The target is a YaeQ family protein from an Acidobacteriota bacterium.

Target sequence: MALTATIYNLDIDLADIDRGIYERLDLRVARQPSETVEYMLMRVFAYCLEYADGIALTEGVAAGDEPAVLIRDLTGRINAWIEVGMPDADRLHRGHKRAGRAAVYTHRDVRKLLAQLAAANVHRLPDIPVYAFERSFVDEVASLIERRCHLSLSITERELYLEIGGRTFAMTIVEHRAP

Starting binder sequence: MTEEEEKEFKKKSVSERLEILKDMAREYKKENEGSSDSPEVEEYKKQFHEMMKRMTREIFKQAKLQAKQ

Modelled complex:
């Protein structure tokens, strides 16, 4: 049985204080049948944390040879390659070479991810940050996401404060470097 | 903010204070749309940015203390 993507319309009140970004975003996100709500949510968080002119969400797990989030310059070239979850080392390396900058946002076991990247990459991945989210934070927020909802997201000093559905959540993003 | 407004702000919840700061930031953006990059404008932008960081840091500190209880 073939299923189609589920479309989420997210109204996000974003404040990234360290970057001086204050935006009200109307984000249309396609979630494929094979994609968890948690993975989709990580794509949304990565989008917000990397927000800049030329940023785009891709089709998620259906995107093929595209990252979860990308940024294009004015000429249309990709200049940021943003993966979520547990990307394999070869994919991350190729993305970095193509874009000149890459990053990973993960809700999965970051120790396991870093070990997998270290084991697979004999030549070391150059200076790629890996941002770890608390699994419980992502799981709880994912349980509240609806196809039309509002999120209020505030970020400073790698601390996230999120309000959704009258509920509030906070976490600290931990930065690691790919080995 | 007046002294009285500051007292009322400090009584508000973490969520309410963050909403007020976001409203201030949006109004700031409207007022500075199309502004030149004169030294005076750049200094004002810098001061606004530092104020937002300080106030948000204080609000997040309160939120962390409440979560520990």
């Amino acid at each position: 049985m073939a299923l189609t993507a589920t479309i989420y319309n997210l109204d996000i009140d974003l404040a990234d204080i360290d970057r001086g970004i204050y935006e009200r975003l109307d984000l249309r996100v396609a979630r494929q049948p094979s994609e968890t709500v948690e993975y989709m949510l990580m794509r949304v968080f990565a989008y917000c944390l990397e927000y800049a002119d030329g940023i785009a969400l891709t089709e998620g797990v259906a995107a093929g040879d595209e990252p979860a989030v990308l940024i294009r310059d004015l000429t249309g070239r990709i200049n940021a390659w943003i993966e979520v979850g547990m990307p394999d080392a070869d994919r991350l390396h190729r993305g970095h070479k193509r874009a000149g900058r890459a990053a990973v946002y993960t809700h999965r076991d970051v120790r396991k991810l870093l070990a997998q990247l270290a084991a697979a990459n004999v030549h070391r991945l150059p200076d790629i940050p890996v941002y770890a989210f608390e699994r419980s934070f992502v799981d709880e927020v994912a349980s509240l996401i609806e196809r039309r909802c509002h999120l209020s997201l505030s970020i400073t000093e790698r601390e996230l404060y999120l309000e959704i559905g009258g509920r509030t959540f906070a976490m600290t993003i931990v930065e690691h470097r790919a080995p | 903010m007046t002294e009285e407004e500051e007292k009322e702000f400090k009584k508000k919840s973490v969520s309410e204070r963050l909403e007020i700061l976001k409203d201030m930031a949006r109004e700031y953006k409207k007022e500075n749309e199309g502004s030149s990059d004169s030294p005076e404008v750049e200094e004002y932008k810098k001061q606004f940015h530092e104020m937002m960081k300080r106030m948000t840091r204080e609000i997040f500190k309160q939120a962390k203390l409440q979560a520990k209880q």

All structures and binding effects described here are computed, not measured.

Step 1 makes the binder changes p.Ser15Asp/p.Lys53Ile, and the variant is predicted to bind more weakly than the starting design. Beforehand, Ser15 in binder helix 2 hydrogen-bonds to target Tyr161, and Lys53 in helix 3 rests against target Ile17. The variant cannot be placed reliably, so its contacts are unknown. Both changes make the binder more negative, which may suit this acidic site poorly.

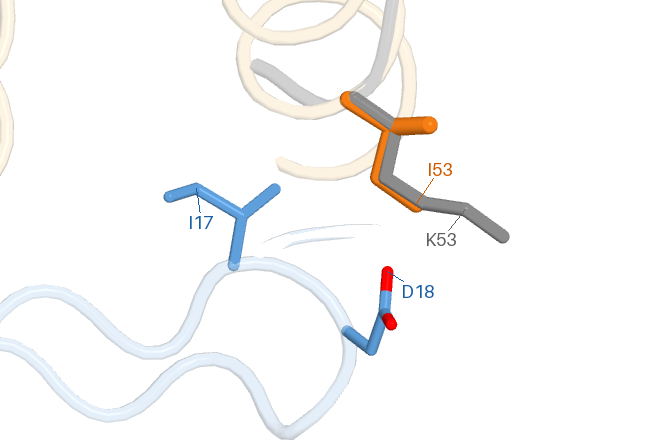
Binder p.Lys53Ile, overlaid on the earlier design's pose, with the old side chain in gray, the new one in orange and target Ile17 and Asp18 in blue. In every panel, a dashed line is a polar contact in that particular model; the text counts only contacts that most of the models share.

With p.Lys22Asn/p.Arg57Lys in step 2, computed binding goes down. Lys22, in binder helix 2, hydrogen-bonds to target Ser152 and Ser154 and to the backbone of Asp13 and Leu153, while Arg57 in helix 3 forms a salt bridge with target Glu157. No dependable model of the new complex emerges. Asparagine may be too short to stand in for lysine, though the two changes cannot be separated.

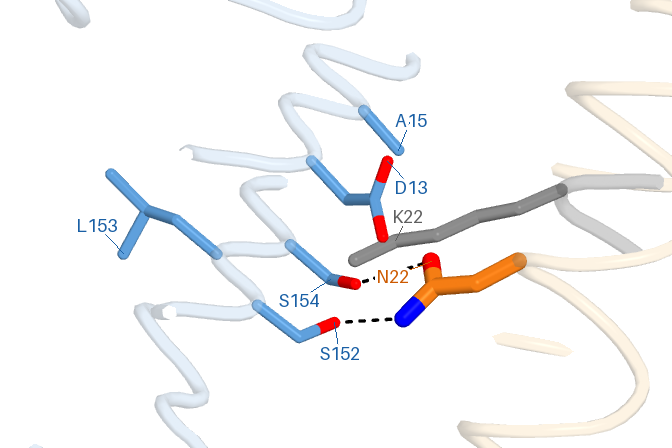
Binder p.Lys22Asn beside target Asp13, Ala15, Ser152, Leu153 and Ser154.

Step 3, p.Lys29Arg/p.Lys53Glu, ranks worse. In the starting design, Lys29 of helix 2 pairs with target Glu23 and binder Lys53 touches target Ile17; how the variant sits is uncertain. Arginine keeps the positive charge, whereas glutamate reverses it near target Asp18, so repulsion is a plausible contributor.

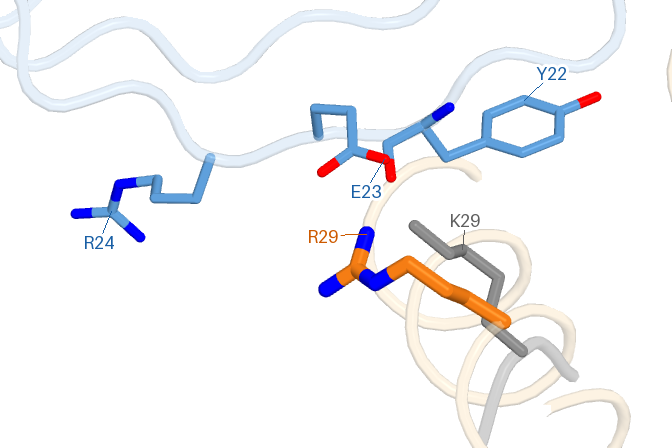
Binder p.Lys29Arg, superimposed on the earlier design's pose, with target Tyr22, Glu23 and Arg24.

In step 4, p.Leu18Phe/p.Phe48Tyr underperforms in silico. Leu18 of binder helix 2 lies against target Ser154 and Tyr161, while Phe48 of helix 3 has no lasting contact with the target. One change enlarges an interface side chain and the other adds a hydroxyl to a nonpolar ring. Without a trustworthy bound structure, the contacts cannot say which matters.

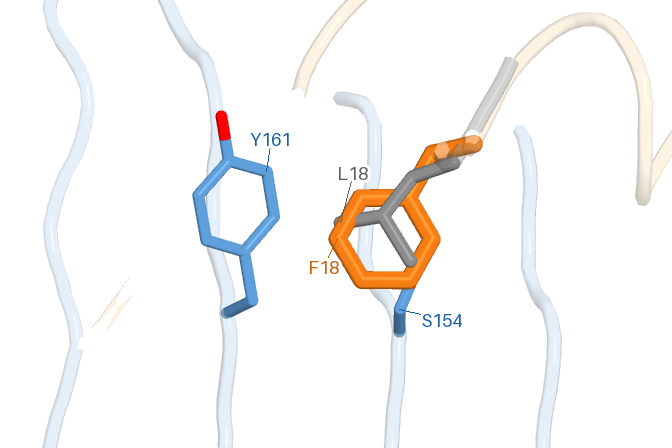
Binder p.Leu18Phe with target Ser154 and Tyr161.

Step 5 combines p.Ala25Val/p.Phe48Tyr and is computed to be strongly unfavorable. Ala25 of binder helix 2 sits against target Tyr22, where a branched valine may be too bulky, and valine is also a poorer helix former. The variant finds no clear placement. Tyrosine at binder position 48 now appears in two losing pairs, which makes it suspect without isolating its effect.

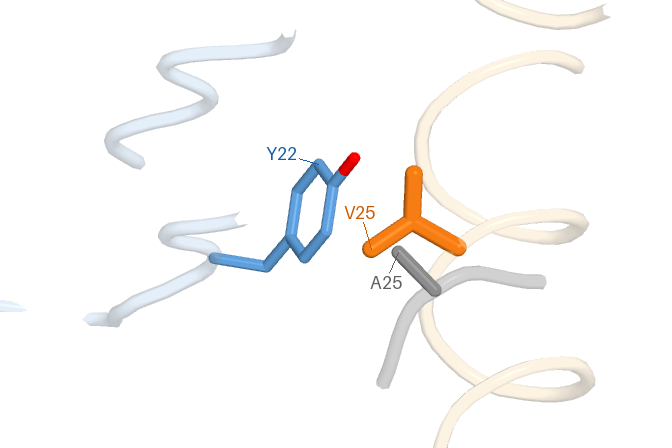
Binder p.Ala25Val next to target Tyr22.

Step 6 brings p.Leu18Phe/p.Gln66Glu, which is predicted to bind more tightly and replaces the starting design as the parent sequence. Binder Phe18 meets target Ser154 and Tyr161 as leucine did, perhaps covering them better with its flat ring. Position 66, in helix 3, makes no consistent target contact before or after, and binder Ser15 switches its hydrogen bond from target Tyr161 to Glu163. Neither change can take sole credit, but Phe18 is evidently acceptable, which points further to Tyr48 as the liability in step 4.

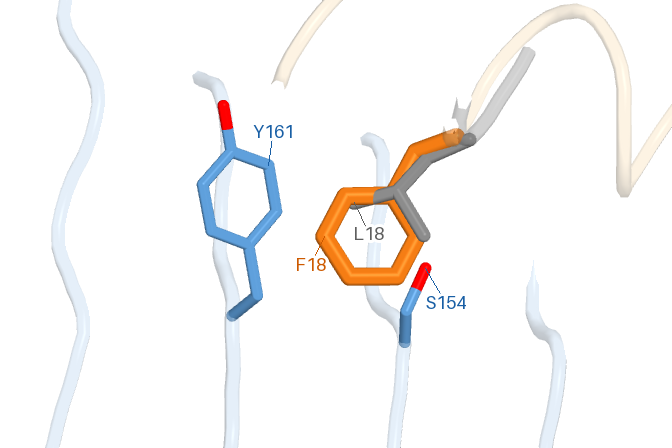
Target Ser154 and Tyr161 around binder p.Leu18Phe.

Computed binding drops sharply in step 7, p.Ser15Ala/p.Arg26Leu. In the parent sequence, Ser15 hydrogen-bonds to target Glu163, and Arg26 of helix 2 forms a salt bridge with target Asp13. The variant's position is unresolved, but neither nonpolar replacement can supply those interactions, and leaving both carboxylates without these partners may explain the loss.

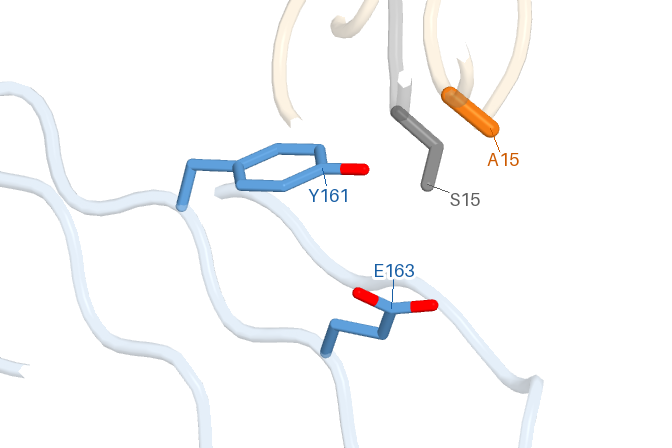
Binder p.Ser15Ala with target Tyr161 and Glu163.

For step 8, p.Lys29Arg/p.Arg57Ile ranks worse than the parent sequence. Binder Arg29 keeps lysine's hydrogen bond to the backbone of target Tyr22, but lies against Glu23 without the former salt bridge. Binder Ile57 only grazes target Thr156 and Glu157, giving up arginine's salt bridge to the latter. Binder Lys22 also loses its backbone hydrogen bonds, and binder Glu19 comes near the like-charged target Glu163. Poorer charge pairing probably outweighs the packing gained by binder Phe18 and Tyr28.

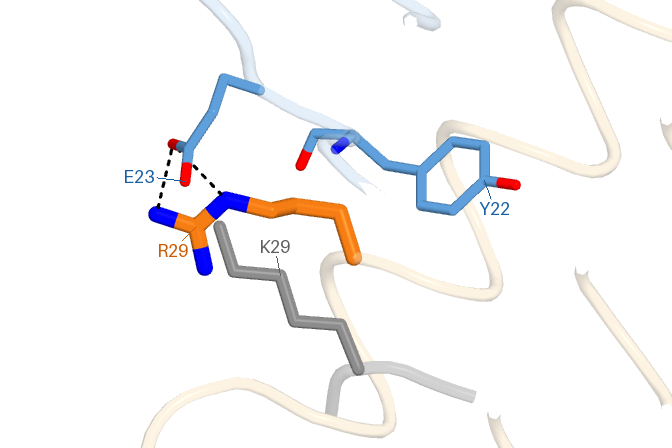
Binder p.Lys29Arg alongside target Tyr22 and Glu23.

Step 9, p.Phe18Tyr/p.Arg26Val, is predicted to bind far more weakly. It adds a hydroxyl to the ring that covers target Ser154 and Tyr161, and removes the arginine that pairs with target Asp13. No reliable complex is obtained. Burying a polar group, losing the salt bridge and putting valine in a helix could each contribute.

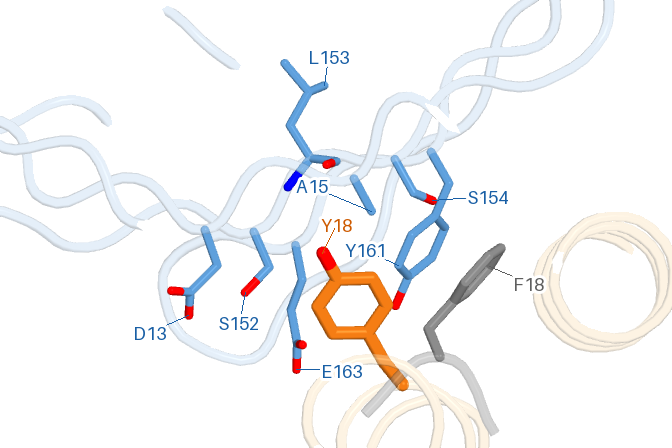
Binder p.Phe18Tyr among target residues including Asp13, Ser152, Ser154, Tyr161 and Glu163.

The step 10 pair, p.Lys53Ser/p.Phe60Met, is computed to be unfavorable. Phe60 of binder helix 3 spreads across target Ser154, Thr156, Glu159, Leu160 and Tyr161. Methionine stays on Glu159, Leu160 and Tyr161 but no longer reaches Ser154 or Thr156, and the short binder Ser53 hardly meets target Ile17, where lysine had rested. Thinner packing at both positions is the likely cost.

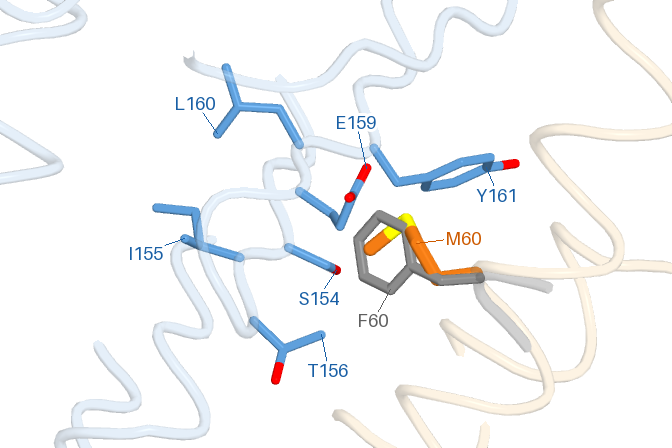
Binder p.Phe60Met over target Ser154 to Thr156 and Glu159 to Tyr161.

With p.Arg26Met/p.Phe60Leu, step 11 underperforms the parent sequence in silico. Binder Met26 touches target Asp13 but cannot match its charge, and binder Leu60 retains only target Glu159 and Tyr161 from the ring's footprint. Binder Lys22 takes over the salt bridge to Asp13 while losing hydrogen bonds to that residue's backbone and to target Ser152. As with methionine, a smaller side chain at position 60 seems to cover the target strands less well.

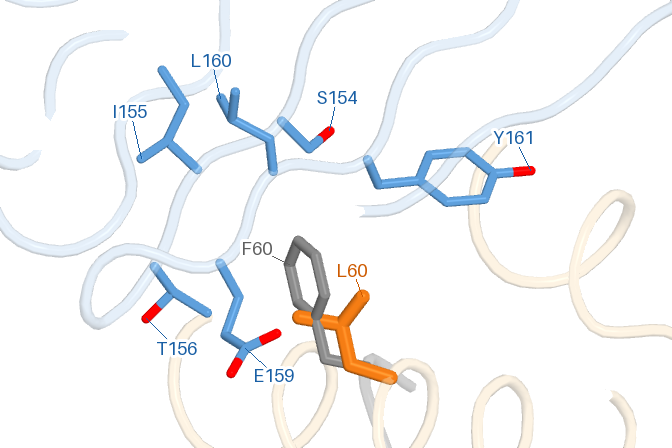
Binder p.Phe60Leu with target residues including Ser154, Thr156, Glu159 and Tyr161.

Step 12 introduces p.Lys29Pro/p.Ala63Ser and ranks far worse. In the parent sequence, Lys29 engages target Glu23 and the backbone of Tyr22, and Ala63 of helix 3 rests on target Tyr161. The variant has no well-defined binding mode. Proline cannot make lysine's polar contacts and may distort helix 2, while serine brings a hydroxyl to a nonpolar contact.

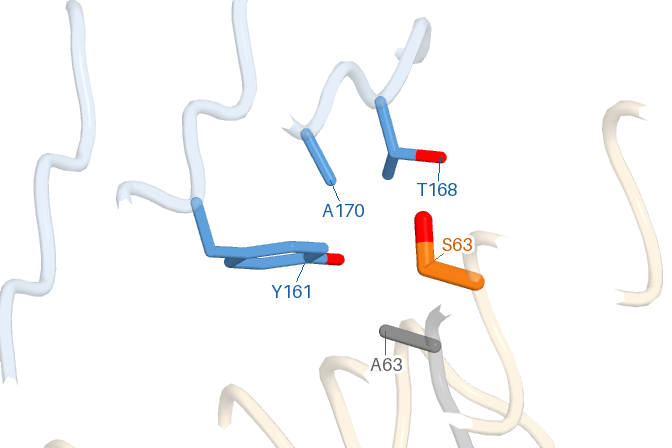
Binder p.Ala63Ser near target Tyr161, Thr168 and Ala170.

After p.Lys22Thr/p.Arg57Met in step 13, computed binding goes down steeply. The changes remove the lysine that links target Asp13 to the Ser152 to Ser154 strand, along with the charge that pairs with target Glu157. Where the variant would sit is unclear. The loss is larger than in step 2, which keeps position 57 positive, although the residue at 22 and the parent sequence differ too.

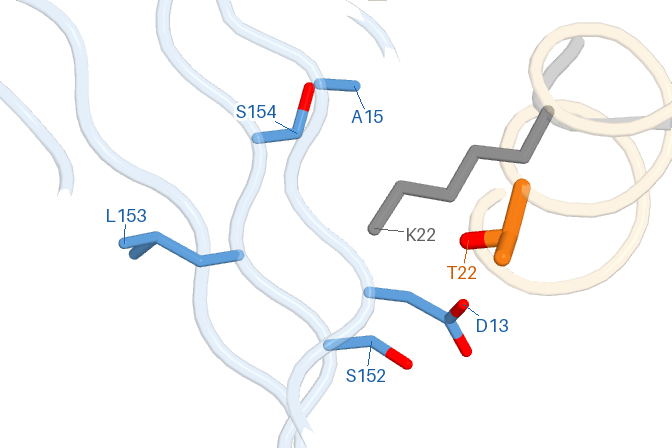
Binder p.Lys22Thr facing target Asp13, Ala15, Ser152, Leu153 and Ser154.

In step 14, p.Arg26His/p.Phe60Ile is predicted to bind more weakly. Binder His26 loses the salt bridge to target Asp13 and finds no stable replacement. Binder Ile60 holds target Glu159, Leu160 and Tyr161 but, like methionine and leucine, misses Ser154 and Thr156. Binder Lys22 again trades backbone hydrogen bonding for a salt bridge with target Asp13, which apparently does not compensate.

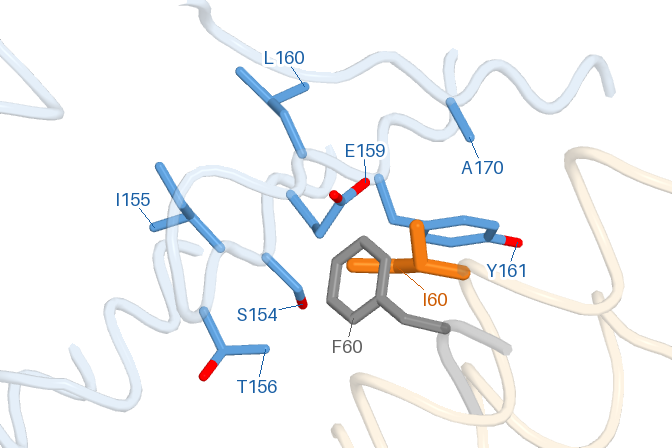
Binder p.Phe60Ile with target Ser154 to Thr156, Glu159 to Tyr161 and Ala170.

Step 15, p.His49Lys/p.Thr56His, outperforms the parent sequence in silico by a wide margin, and both helix 3 changes are carried forward. Where binder Thr56 touched target Ile17 and Thr156, histidine also reaches Ser154, Ile155 and Glu159, hydrogen-bonding to Ser154 and the Glu159 backbone. Its ring can both donate and accept hydrogen bonds, which may suit this partly polar surface. Binder Lys49 replaces histidine's contact on target Asp18 with a hydrogen bond to its backbone and lies along Ile17. Binder Phe18 gains contacts as well, while binder Lys22 loses its backbone hydrogen bonds. His56 shows the richer gain in contacts, but the improvement belongs to the pair.

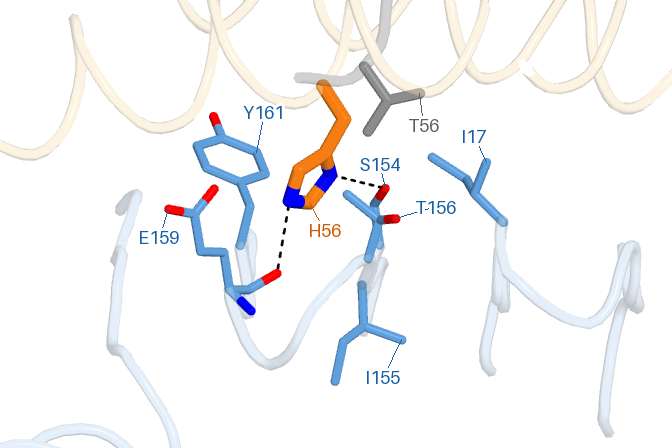
Binder p.Thr56His amid target Ile17, Ser154, Ile155, Thr156, Glu159 and Tyr161.

Step 16 makes p.Val14Ala/p.Lys22Phe, which is computed to be favorable, and both changes are kept. Ala14 in binder helix 2 preserves valine's contact with target Tyr161. Binder Lys22, by now touching target Asp13 and Ser152 and hydrogen-bonding only to the latter, gives way to a ring that lies across target Asp13, Leu14, Glu23 and Arg24. Phenylalanine may supply reach and surface that asparagine and threonine lack, although those were tried in different backgrounds. Binder Ser15 loses its hydrogen bond to target Glu163 and binder Glu19 no longer crowds that charge, while binder Arg26 comes close to the like-charged target Arg24.

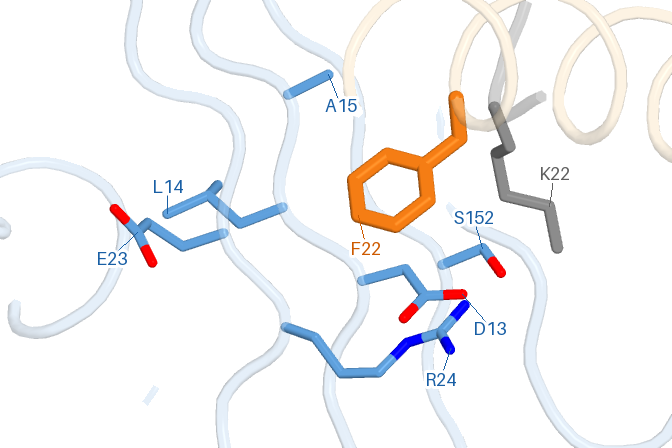
Binder p.Lys22Phe with target Asp13, Leu14, Ala15, Glu23, Arg24 and Ser152.

The best design overall is that of step 16, carrying p.Val14Ala/p.Leu18Phe/p.Lys22Phe/p.His49Lys/p.Thr56His/p.Gln66Glu. It ranks far better than the starting design, and its interface is predicted with confidence.

Final binder sequence: MTEEEEKEFKKKSASERFEILFDMAREYKKENEGSSDSPEVEEYKKQFKEMMKRMHREIFKQAKLEAKQ

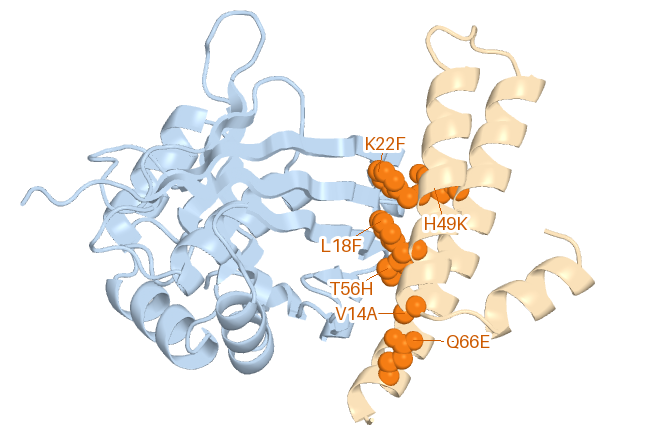
The whole final complex, with the target in pale blue, the binder in pale orange and the side chains that differ from the start as orange spheres.

Against this target, the predictions favor rings laid across the exposed strands from binder helices 2 and 3. Binder Phe18 covers target Asp13, Ser152, Ser154 and Tyr161, binder Phe22 spans target Asp13 and Arg24, and binder His56 combines packing with hydrogen bonds to target Ser154 and the Glu159 backbone. Binder Phe60 ends up on target Glu159, Leu160, Ala170 and Met171. Small side chains fit alongside the target's tyrosines, with binder Ala14 and Ala63 on Tyr161 and binder Ala25 on Tyr22, which binder Tyr28 and Phe48 also touch.

Around this core, the predictions favor positive side chains facing the target's acids: binder Lys29 with Glu23, binder Lys53 with Asp18 and Glu157, and binder Arg57 with Glu157. Binder Lys49 and Glu66 add hydrogen bonds to the target's Asp18 backbone and Thr168, respectively. Every variant replacing binder Arg26 ranks worse, but its salt bridge is absent from the best design, so its value there is uncertain.

The predictions disfavor variants with a short polar residue at binder position 22, a smaller nonaromatic one at 60, tyrosine at 48, valine at 25, proline at 29, or no positive charge at 53 or 57. Because every change comes paired with another, each of these single-position preferences remains an inference.